# Reading a Nanobody Interface on a STAS Domain

One leucine does much to define this site. It lies on a helix of the target, a STAS domain-containing protein from Streptomyces, and the starting nanobody meets it with framework residues and all three of its binding loops (CDR1, CDR2 and CDR3). STAS domains are best known from bacterial anti-sigma factor antagonists and from sulfate transporters.

Target sequence: MTGEDRTGQVACTRTDDGHSFYRGPGDADVFRQPTGPDGTARVRASGEFDMESVSGLVQALADARDEGATRVMLDLSGVTFGDSTFLNVLIRTHRSGELVLVGDSPRHLRKLFELTGTEHLFRHVRTS

Starting nanobody: QVQLVESGGGLVQAGGTLKLSCAASGSISSLALMAWYRQAPGKQRELVASIFSDGTTNYADSVKGRFTISKDNAENTLYLRMNSLKPEDTAVYYCKALESLRAGGEEYWGQGTQVTVSS

Predicted starting complex, target first:
Amino acid sequence: MTGEDRTGQVACTRTDDGHSFYRGPGDADVFRQPTGPDGTARVRASGEFDMESVSGLVQALADARDEGATRVMLDLSGVTFGDSTFLNVLIRTHRSGELVLVGDSPRHLRKLFELTGTEHLFRHVRTS
Amino acid sequence: QVQLVESGGGLVQAGGTLKLSCAASGSISSLALMAWYRQAPGKQRELVASIFSDGTTNYADSVKGRFTISKDNAENTLYLRMNSLKPEDTAVYYCKALESLRAGGEEYWGQGTQVTVSS
Repeated sequence: MTGEDRTGQVACTRTDDGHSFYRGPGDADVFRQPTGPDGTARVRASGEFDMESVSGLVQALADARDEGATRVMLDLSGVTFGDSTFLNVLIRTHRSGELVLVGDSPRHLRKLFELTGTEHLFRHVRTS
Repeated sequence: QVQLVESGGGLVQAGGTLKLSCAASGSISSLALMAWYRQAPGKQRELVASIFSDGTTNYADSVKGRFTISKDNAENTLYLRMNSLKPEDTAVYYCKALESLRAGGEEYWGQGTQVTVSS
């Protein structure tokens, strides 16, 4: 499962152990581990996510749900920018099943969640 | 740096309508996010509505369907139209702007305008 998809320039690479790497436009990178036997998918995002660069994240989250993930553990610690499009992806993911934000979300993302009234929608698990 | 000045508050009977304005001292088209907050006596300040630079809006559940946030980039003004007002909407309403969604973005607050809804 490699190469570009129809949503425009998302390259997805899948390793033999089932991990997946999604390179969207503008170095918006997403790494996804296979969904475990307990229904948990672990996803890590890095870079800047907006309308032009979010497609890899959208695809990764969709693939996790298509594998039957009932819980997504999403690490946002490498996200340097996220806007309304990025936020809407998170909200949609929350509505489709359990979404847990793991690690230390950057301060600018915490501000985004506070300023849009969405912080309470997400479970947060700190690394310490 | 941006100065924000609210106006349009006042006393209104339940079921009434008010339109709040927040005039900015500079261009609002480059501000990443603008918002209305409110603080009722004895309560914490809470988000009412927000609007991104791309026009995307968010609303607190308590006001959804009754309040509308909008902005006019040419007039550098943020608005809140409040319909079907209830006594529980009584509060000081504050305008807020966030310069950037990146780390280090400046935040600006207005001084507030009082809205009082009588039964």

Residues are numbered sequentially along each chain. The leucine is the target's Leu115. Near it on the target are Lys111, Leu112 and Thr116, with Ser84 on another helix and Glu48, Phe81 and Asp83 in loops. Both structures and outcomes are computed, not measured, and experiments could well disagree with these predicted effects on binding.

Each variant is compared with the parent, the best design so far. A variant that ranks higher becomes the new parent; otherwise the parent stands.

## CDR2 and its neighbours

What happens when CDR2 and the start of CDR3 change together, as N58D/K96S?

Result: the variant scores far below the parent, which stands. In the parent, the binder's Asn58 packs against the target's Thr116, and its Lys96 lies against Leu115. The model gives no dependable placement for Asp58 or Ser96. The new negative charge at 58 is one plausible cost, since Thr116 has no positive charge to pair with it.

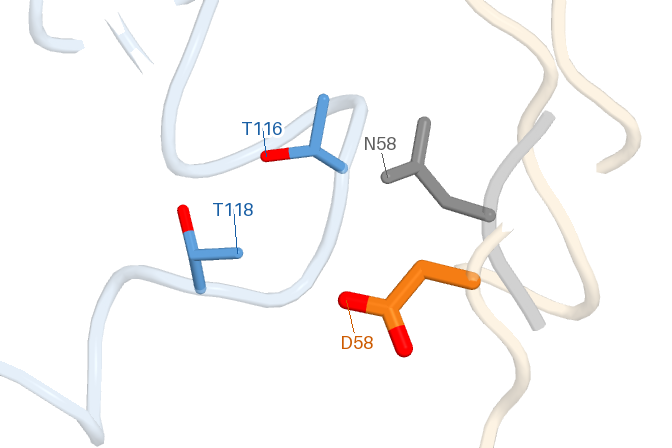
Close-up of N58D, with the old side chain in gray, the new one in orange and the target's Thr116 and Thr118 in blue. The close-ups each come from a single predicted structure, whose polar contacts are dashed; a bond that most other predictions lack is treated as absent in the text.

Can CDR1 take a larger ring while CDR2 takes a longer acid, as L33F/D54E?

Result: it ranks lower than the parent, so neither mutation is kept. The binder's Leu33 packs on the target's Leu115, and its Asp54 hydrogen-bonds to Ser84. Neither replacement is placed reliably. Glutamate keeps aspartate's charge but is longer, which may disturb the bond to Ser84.

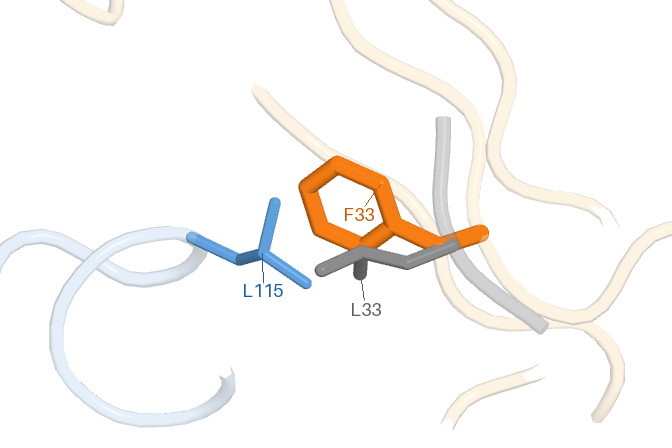
Close-up of L33F beside the target's Leu115.

How does the complex respond to T56V/G105P, one mutation in CDR2 and one in CDR3?

Result: this pair is predicted to destabilize the complex strongly, and the parent remains. The replaced side chains do little there: the binder's Thr56 only grazes the target's Ser84, and Gly105 only grazes Lys111. The new positions can't be read with confidence. Proline is rigid where glycine is flexible, so a change in the loop's shape is a likely contributor.

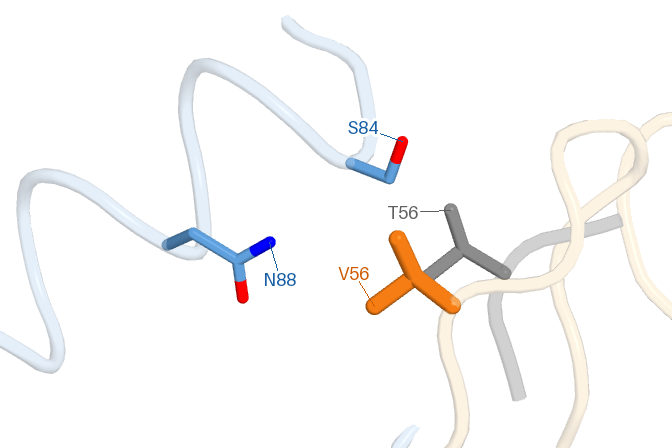
Close-up of T56V, with the target's Ser84 and Asn88.

Do aromatic side chains serve at two acidic positions, as D54Y/E107W?

Result: the variant scores below the parent and is set aside. Here the new contacts are visible. The binder's Tyr54 still hydrogen-bonds to the target's Ser84 and adds a bond to that residue's backbone. Trp107 still packs on Lys111, but Glu107's salt bridge with it is gone. Elsewhere, the binder's Tyr37 bonds to the backbone of Glu114, Lys96 forms a salt bridge with Glu114, and Leu98 packs on Lys111. Those gains evidently don't make up the difference; the lost charge pair at Lys111 may be why.

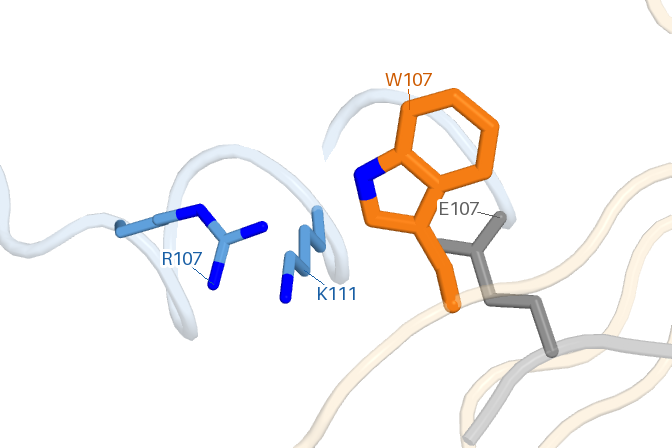
Close-up of E107W, with the target's Arg107 and Lys111.

## The central contacts and CDR3

What if two leucines, one in CDR1 and one in CDR3, both become arginine, as L33R/L101R?

Result: it ranks far lower, and the parent is unchanged. The binder's Leu33 rests on the target's Leu115, while its Leu101 packs on Phe81 and Asp83. The model can't settle where either arginine goes. Putting positive charges in place of greasy side chains beside Leu115 and Phe81 is a likely penalty.

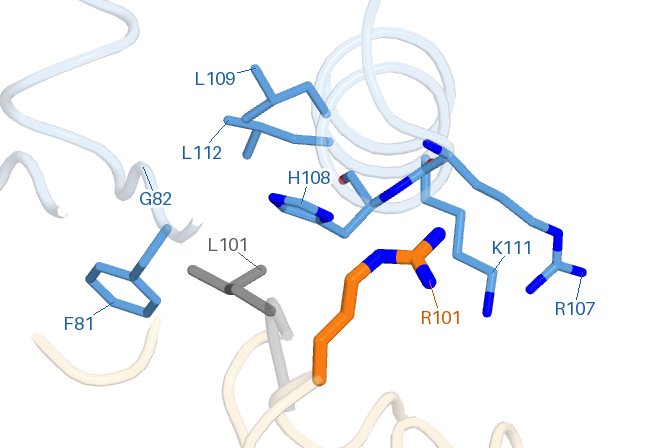
Close-up of L101R, laid onto the earlier design's pose, near the target's Phe81, Arg107, His108 and Lys111.

Is there room for larger side chains at S50N/A103L, in CDR2 and CDR3?

Result: the variant is predicted to destabilize the complex by a large margin, so Ser50 and Ala103 stay. The binder's Ser50 hydrogen-bonds to the backbone of the target's Leu115; Ala103 makes only slight contact with His108. No trustworthy arrangement emerges for the replacements. Both are bulkier than what they replace, which may crowd the interface.

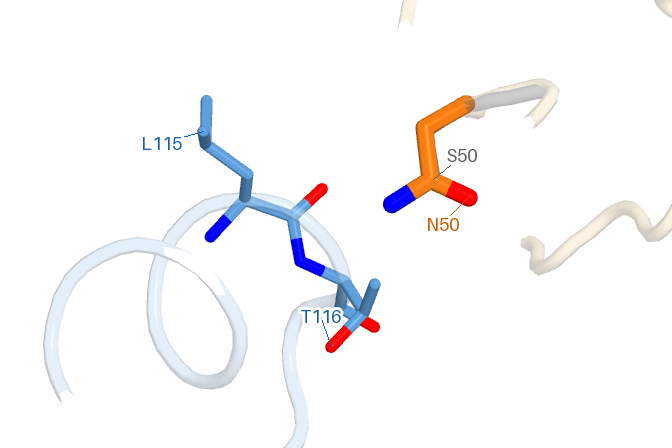
Close-up of S50N, laid onto the earlier design's pose, with the target's Leu115 and Thr116.

Does an acid at the same CDR2 position fare differently when paired with a CDR3 proline, as S50D/G105P?

Result: it scores below the parent, which carries on. Again the binder's Ser50 bond to the backbone of the target's Leu115 is at stake, along with Gly105's faint contact with Lys111. The modelled positions of Asp50 and Pro105 are too uncertain to interpret. Proline's rigidity could matter here too, but the pair doesn't separate its effect from that of Asp50.

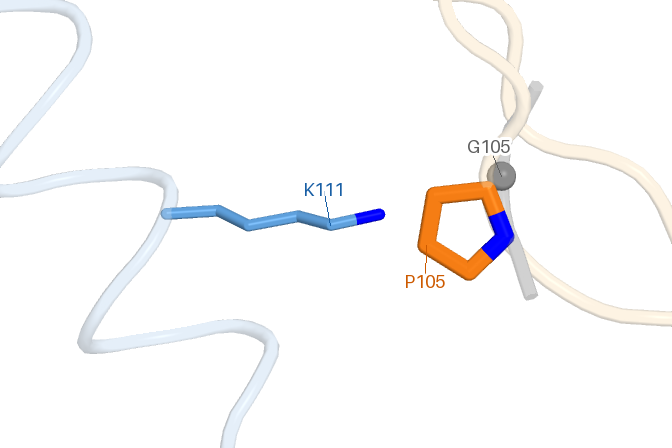
Close-up of G105P, laid onto the earlier design's pose, with the target's Lys111.

Can CDR3 trade two leucines for polar amides, as L98N/L101Q?

Result: the variant ranks far below the parent, and both leucines remain. The binder's Leu98 packs on the target's Leu115, and Leu101 covers Phe81 and Asp83. The amides have no clear modelled position. They are poorer partners for greasy surfaces, a reasonable explanation for at least part of the drop.

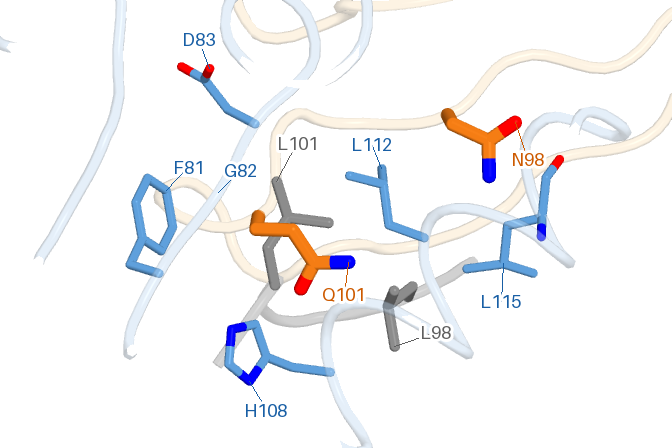
Close-up of L101Q and L98N, with the target's Phe81, Asp83, His108 and Leu115.

## CDR3 beside Phe81 and Glu48

What do two conservative changes in CDR3 do, as L101I/A103S?

Result: the predicted loss is large, and the parent stands. The binder's Leu101 contacts the target's Phe81 and Asp83, and Ala103 just reaches His108. Isoleucine is as greasy as leucine and the same size, but branches differently, so side-chain shape may count. With no reliable placement for either mutation, the contacts can't confirm that.

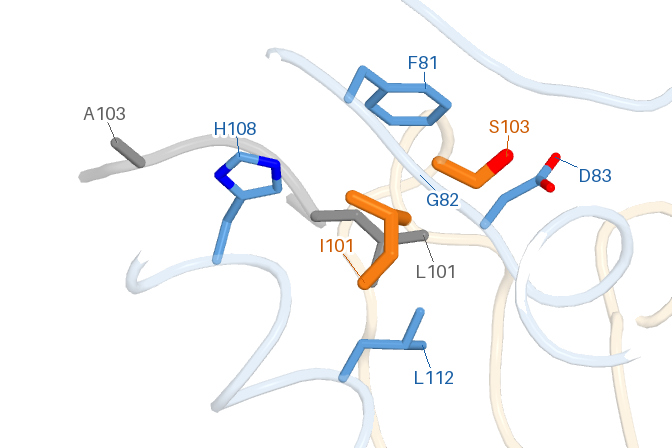
Close-up of L101I and A103S, with the target's Phe81, Asp83 and His108.

Does the same isoleucine do better beside a CDR2 change, as T56V/L101I?

Result: no, this variant also scores far below the parent, which is retained. The binder's Thr56 has only a light contact with the target's Ser84, whereas Leu101 packs on Phe81 and Asp83. The variant's own contacts remain unresolved. Isoleucine's different shape is again a possible cause, though Val56 could share the blame.

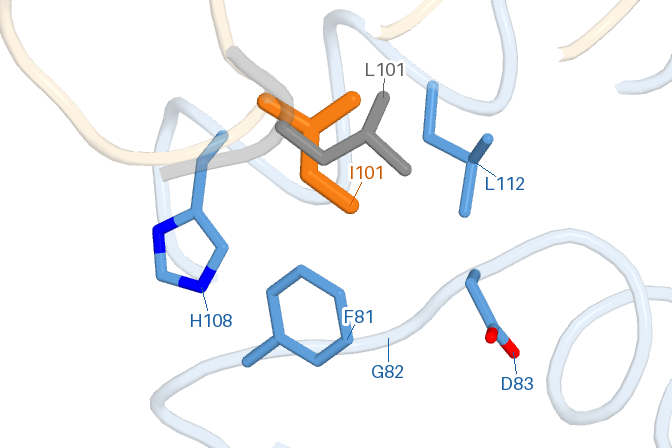
Close-up of L101I, laid onto the earlier design's pose, with the target's Phe81, Asp83 and His108.

What follows from a greasy residue in CDR2 and an acid in CDR3, as S50I/L101D?

Result: the complex is predicted to be strongly destabilized, so neither mutation is carried forward. The parent's Ser50 bonds to the backbone of the target's Leu115, and its Leu101 packs on Phe81 and Asp83. The model offers no firm position for the new residues. An isoleucine side chain cannot hydrogen-bond, so losing Ser50's bond is a likely part of the cost.

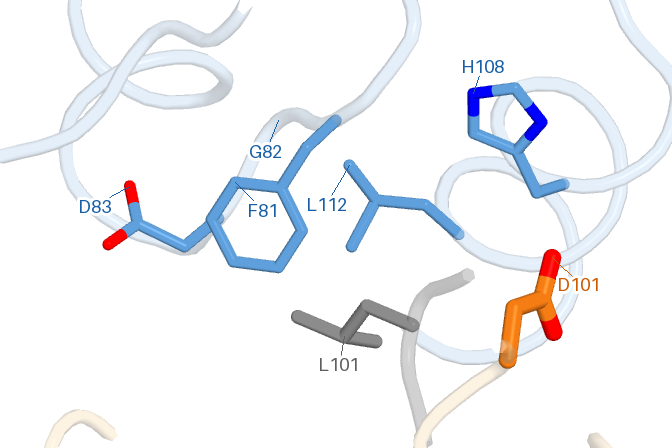
Close-up of L101D, laid onto the earlier design's pose, with the target's Phe81, Asp83 and His108.

What if CDR3 gains a negative charge and loses the positive one next to it, as L101E/R102N?

Result: it ranks far lower than the parent, and Leu101 and Arg102 are kept. The binder's Leu101 packs on the target's Phe81 and Asp83; Arg102 forms a salt bridge with Glu48 and also packs on Phe81. The replacements can't be located with confidence. Asparagine has no charge with which to answer Glu48, a probable weakness of this variant.

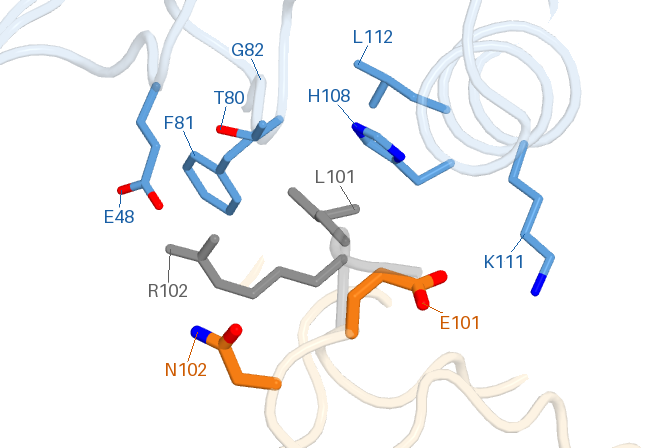
Close-up of L101E and R102N, laid onto the earlier design's pose, with the target's Glu48, Phe81 and Lys111.

## The two ends of CDR3, with CDR1 and CDR2

How does CDR3 respond to small greasy residues near both its ends, as K96V/G105A?

Result: the variant scores above the parent and becomes the new parent, carrying both mutations. The contacts explain this only in part. The binder's Val96 merely brushes the target's Leu115, where Lys96 packed on it, and Ala105 lightly touches Arg107 where Gly105 touched Lys111. Tyr37 gains a hydrogen bond to the backbone of Glu114, which may help, although the lower-ranking D54Y/E107W had that bond too. Neither mutation can be credited alone.

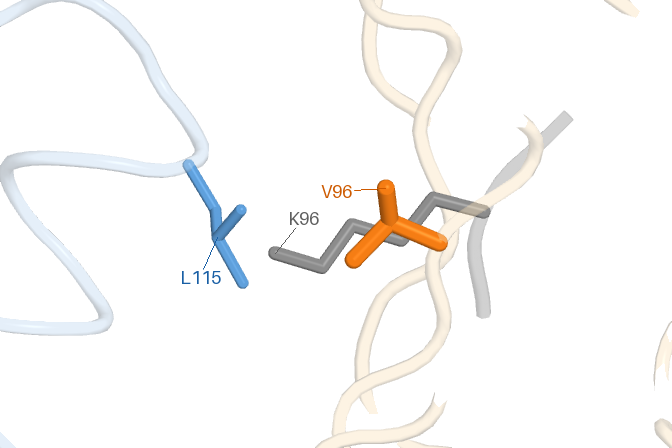
Close-up of K96V, with the target's Leu115.

Can this parent accept S50N/E107G, in CDR2 and CDR3?

Result: it ranks far below the parent, which stays in place. The binder's Asn50 packs on the target's Thr116 but loses Ser50's bond to the backbone of Leu115. Gly107 barely reaches Lys111, and Glu107's salt bridge disappears. Some contacts appear elsewhere: Leu47 on Gly117, Val96 on Leu115, and a hydrogen bond from Ala105's backbone to Lys111. The loss of the polar and charged links probably outweighs them.

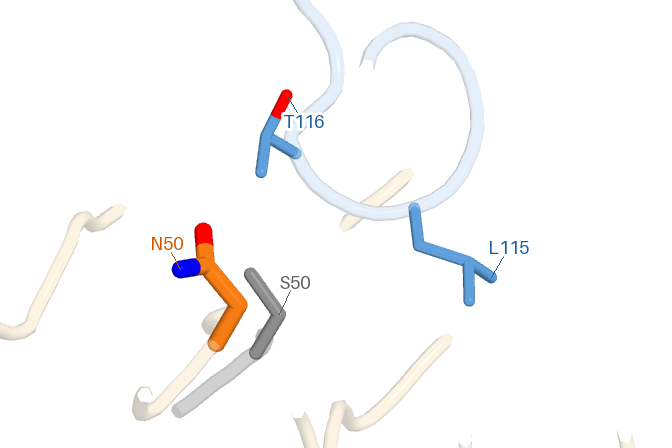
Close-up of S50N, with the target's Leu115 and Thr116.

Are larger aromatic rings useful in CDR1 and CDR3, as L33W/L101F?

Result: this variant is predicted to destabilize the complex greatly, and both leucines stay. In the parent, the binder's Leu33 packs on the target's Leu115 and Leu101 on Phe81 and Asp83. The rings have no well-defined placement. Their extra bulk, rather than any lack of greasiness, is the likelier problem.

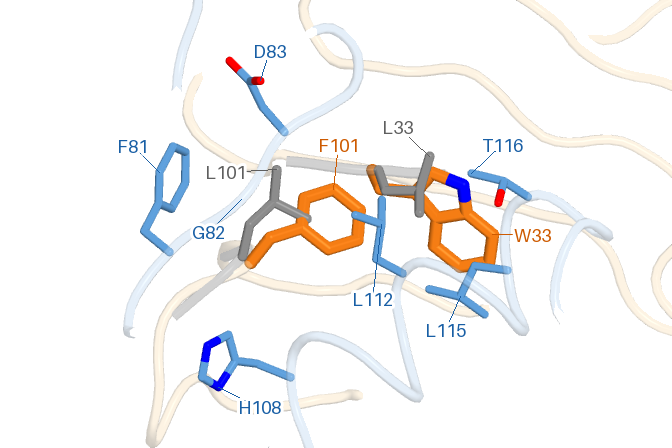
Close-up of L101F and L33W, with the target's Phe81, Asp83, Leu115 and Thr116.

## The Thr116 side and the middle of CDR3

What does a long, positive residue in CDR2 do beside a CDR3 histidine, as N58R/L101H?

Result: the variant scores far below the parent, so neither mutation is adopted. Yet the binder's Arg58 hydrogen-bonds to the backbone of the target's Thr116 and packs on Thr116 and Thr118. Leu33 also packs on Thr116, Val96 on Leu115, and Arg102 on Glu48. His101, however, hardly touches Thr80 and gives up Leu101's packing on Phe81 and Asp83, which is the likely source of the drop.

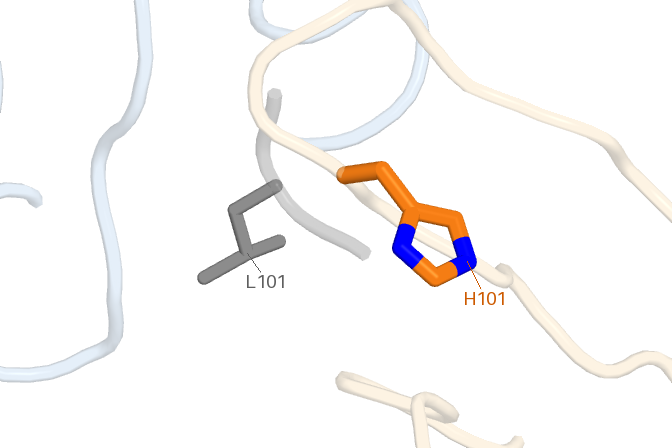
Close-up of L101H, with the old binder laid onto the new pose; no target residue is close enough to be drawn.

And when the same arginine is paired with a CDR3 methionine, as N58R/L98M?

Result: the variant ranks higher, and both mutations pass into the new parent. The binder's Arg58 makes the same contacts with the target's Thr116 and Thr118 as before. Met98 packs on His108, Lys111 and Leu115, where Leu98 packed only on Leu115. Leu33 also packs on Thr116, Leu47 on Gly117 and Val96 on Leu115. Two longer side chains covering more of the target plausibly explain the gain, but their shares can't be separated.

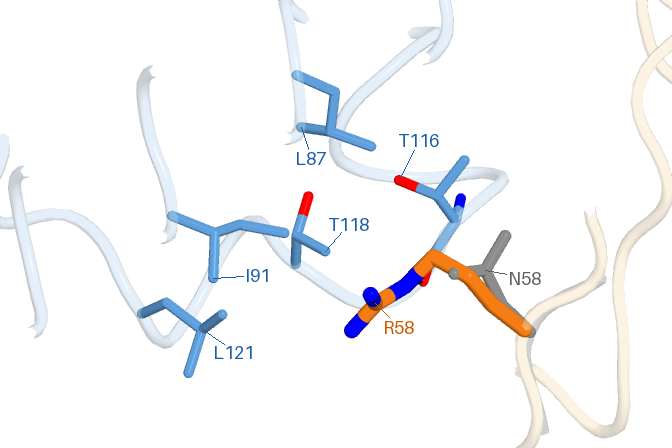
Close-up of N58R, with the target's Leu87, Ile91, Thr116, Thr118 and Leu121.

Does the updated parent tolerate L33F/S50N, in CDR1 and CDR2?

Result: no, it scores far below the parent, which is unchanged. The binder's Phe33 keeps Leu33's packing on the target's Leu115 and Thr116. Asn50 packs on Thr116 but loses the bond to the backbone of Leu115. Also lost are Leu47's contact with Gly117, Val96's with Leu115, and the bond from Ala105's backbone to Arg107. The missing Ser50 bond is a plausible cause, though Phe33 isn't cleared.

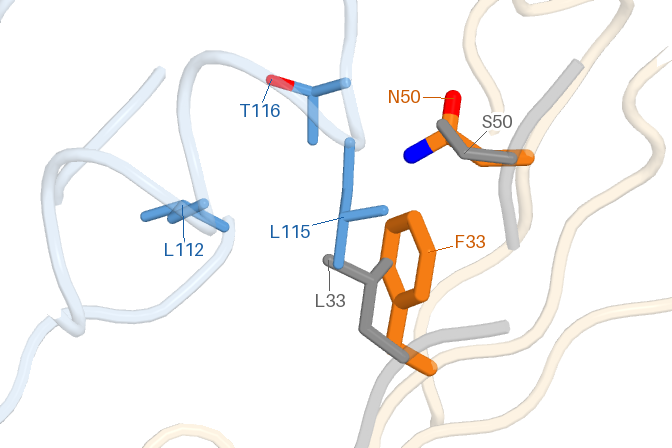
Close-up of L33F and S50N, with the target's Leu112, Leu115 and Thr116.

The best design overall is therefore the parent carrying N58R/K96V/L98M/G105A. It ranks far above the starting nanobody, and its predicted interface is moderately confident.

Final nanobody: QVQLVESGGGLVQAGGTLKLSCAASGSISSLALMAWYRQAPGKQRELVASIFSDGTTRYADSVKGRFTISKDNAENTLYLRMNSLKPEDTAVYYCVAMESLRAGAEEYWGQGTQVTVSS

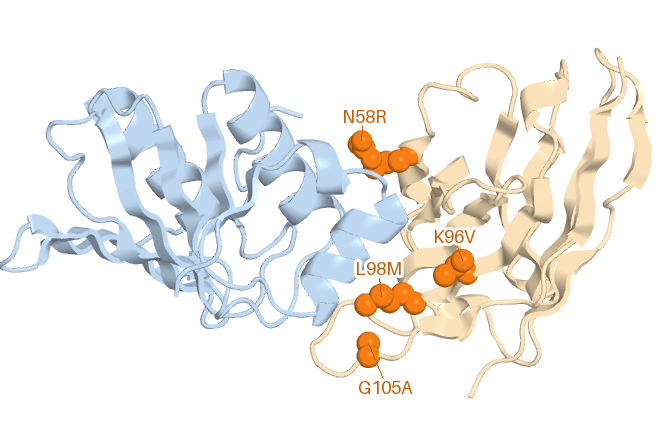
The whole final complex, with the target in pale blue, the binder in pale orange and the side chains that differ from the start as orange spheres.

## What this target wants from a binder

Around the target's Leu115, the predictions favor a compact, greasy centre with a small polar residue beside it. Leucine at binder position 33 outranks every variant with phenylalanine, tryptophan or arginine there. Serine at 50 bonds to the backbone of Leu115, and variants with asparagine, aspartate or isoleucine all rank lower. Every one of these carried a second mutation, so the exact cost of each change is unknown.

Beside Phe81 and Asp83, leucine at 101 is the predicted choice. Charged, polar, aromatic and even isoleucine replacements all appear in lower-ranking variants, again never alone. Next to it, Arg102 pairs with Glu48, and the one variant without it falls far behind.

At Lys111, the predictions favor an acid at 107; tryptophan and glycine both lose the salt bridge. At Ser84, Asp54 looks worth keeping, although tyrosine can bond there too.

Position 58 suits a long, positive side chain that reaches Thr116 and Thr118, provided Leu101 stays. Methionine at 98 spreads over His108, Lys111 and Leu115, whereas asparagine appears in a variant that ranks far lower. Valine at 96 and alanine at 105 are favored as a pair, for reasons the contacts only partly show. Proline at 105 is best avoided on present evidence, as both variants containing it rank lower.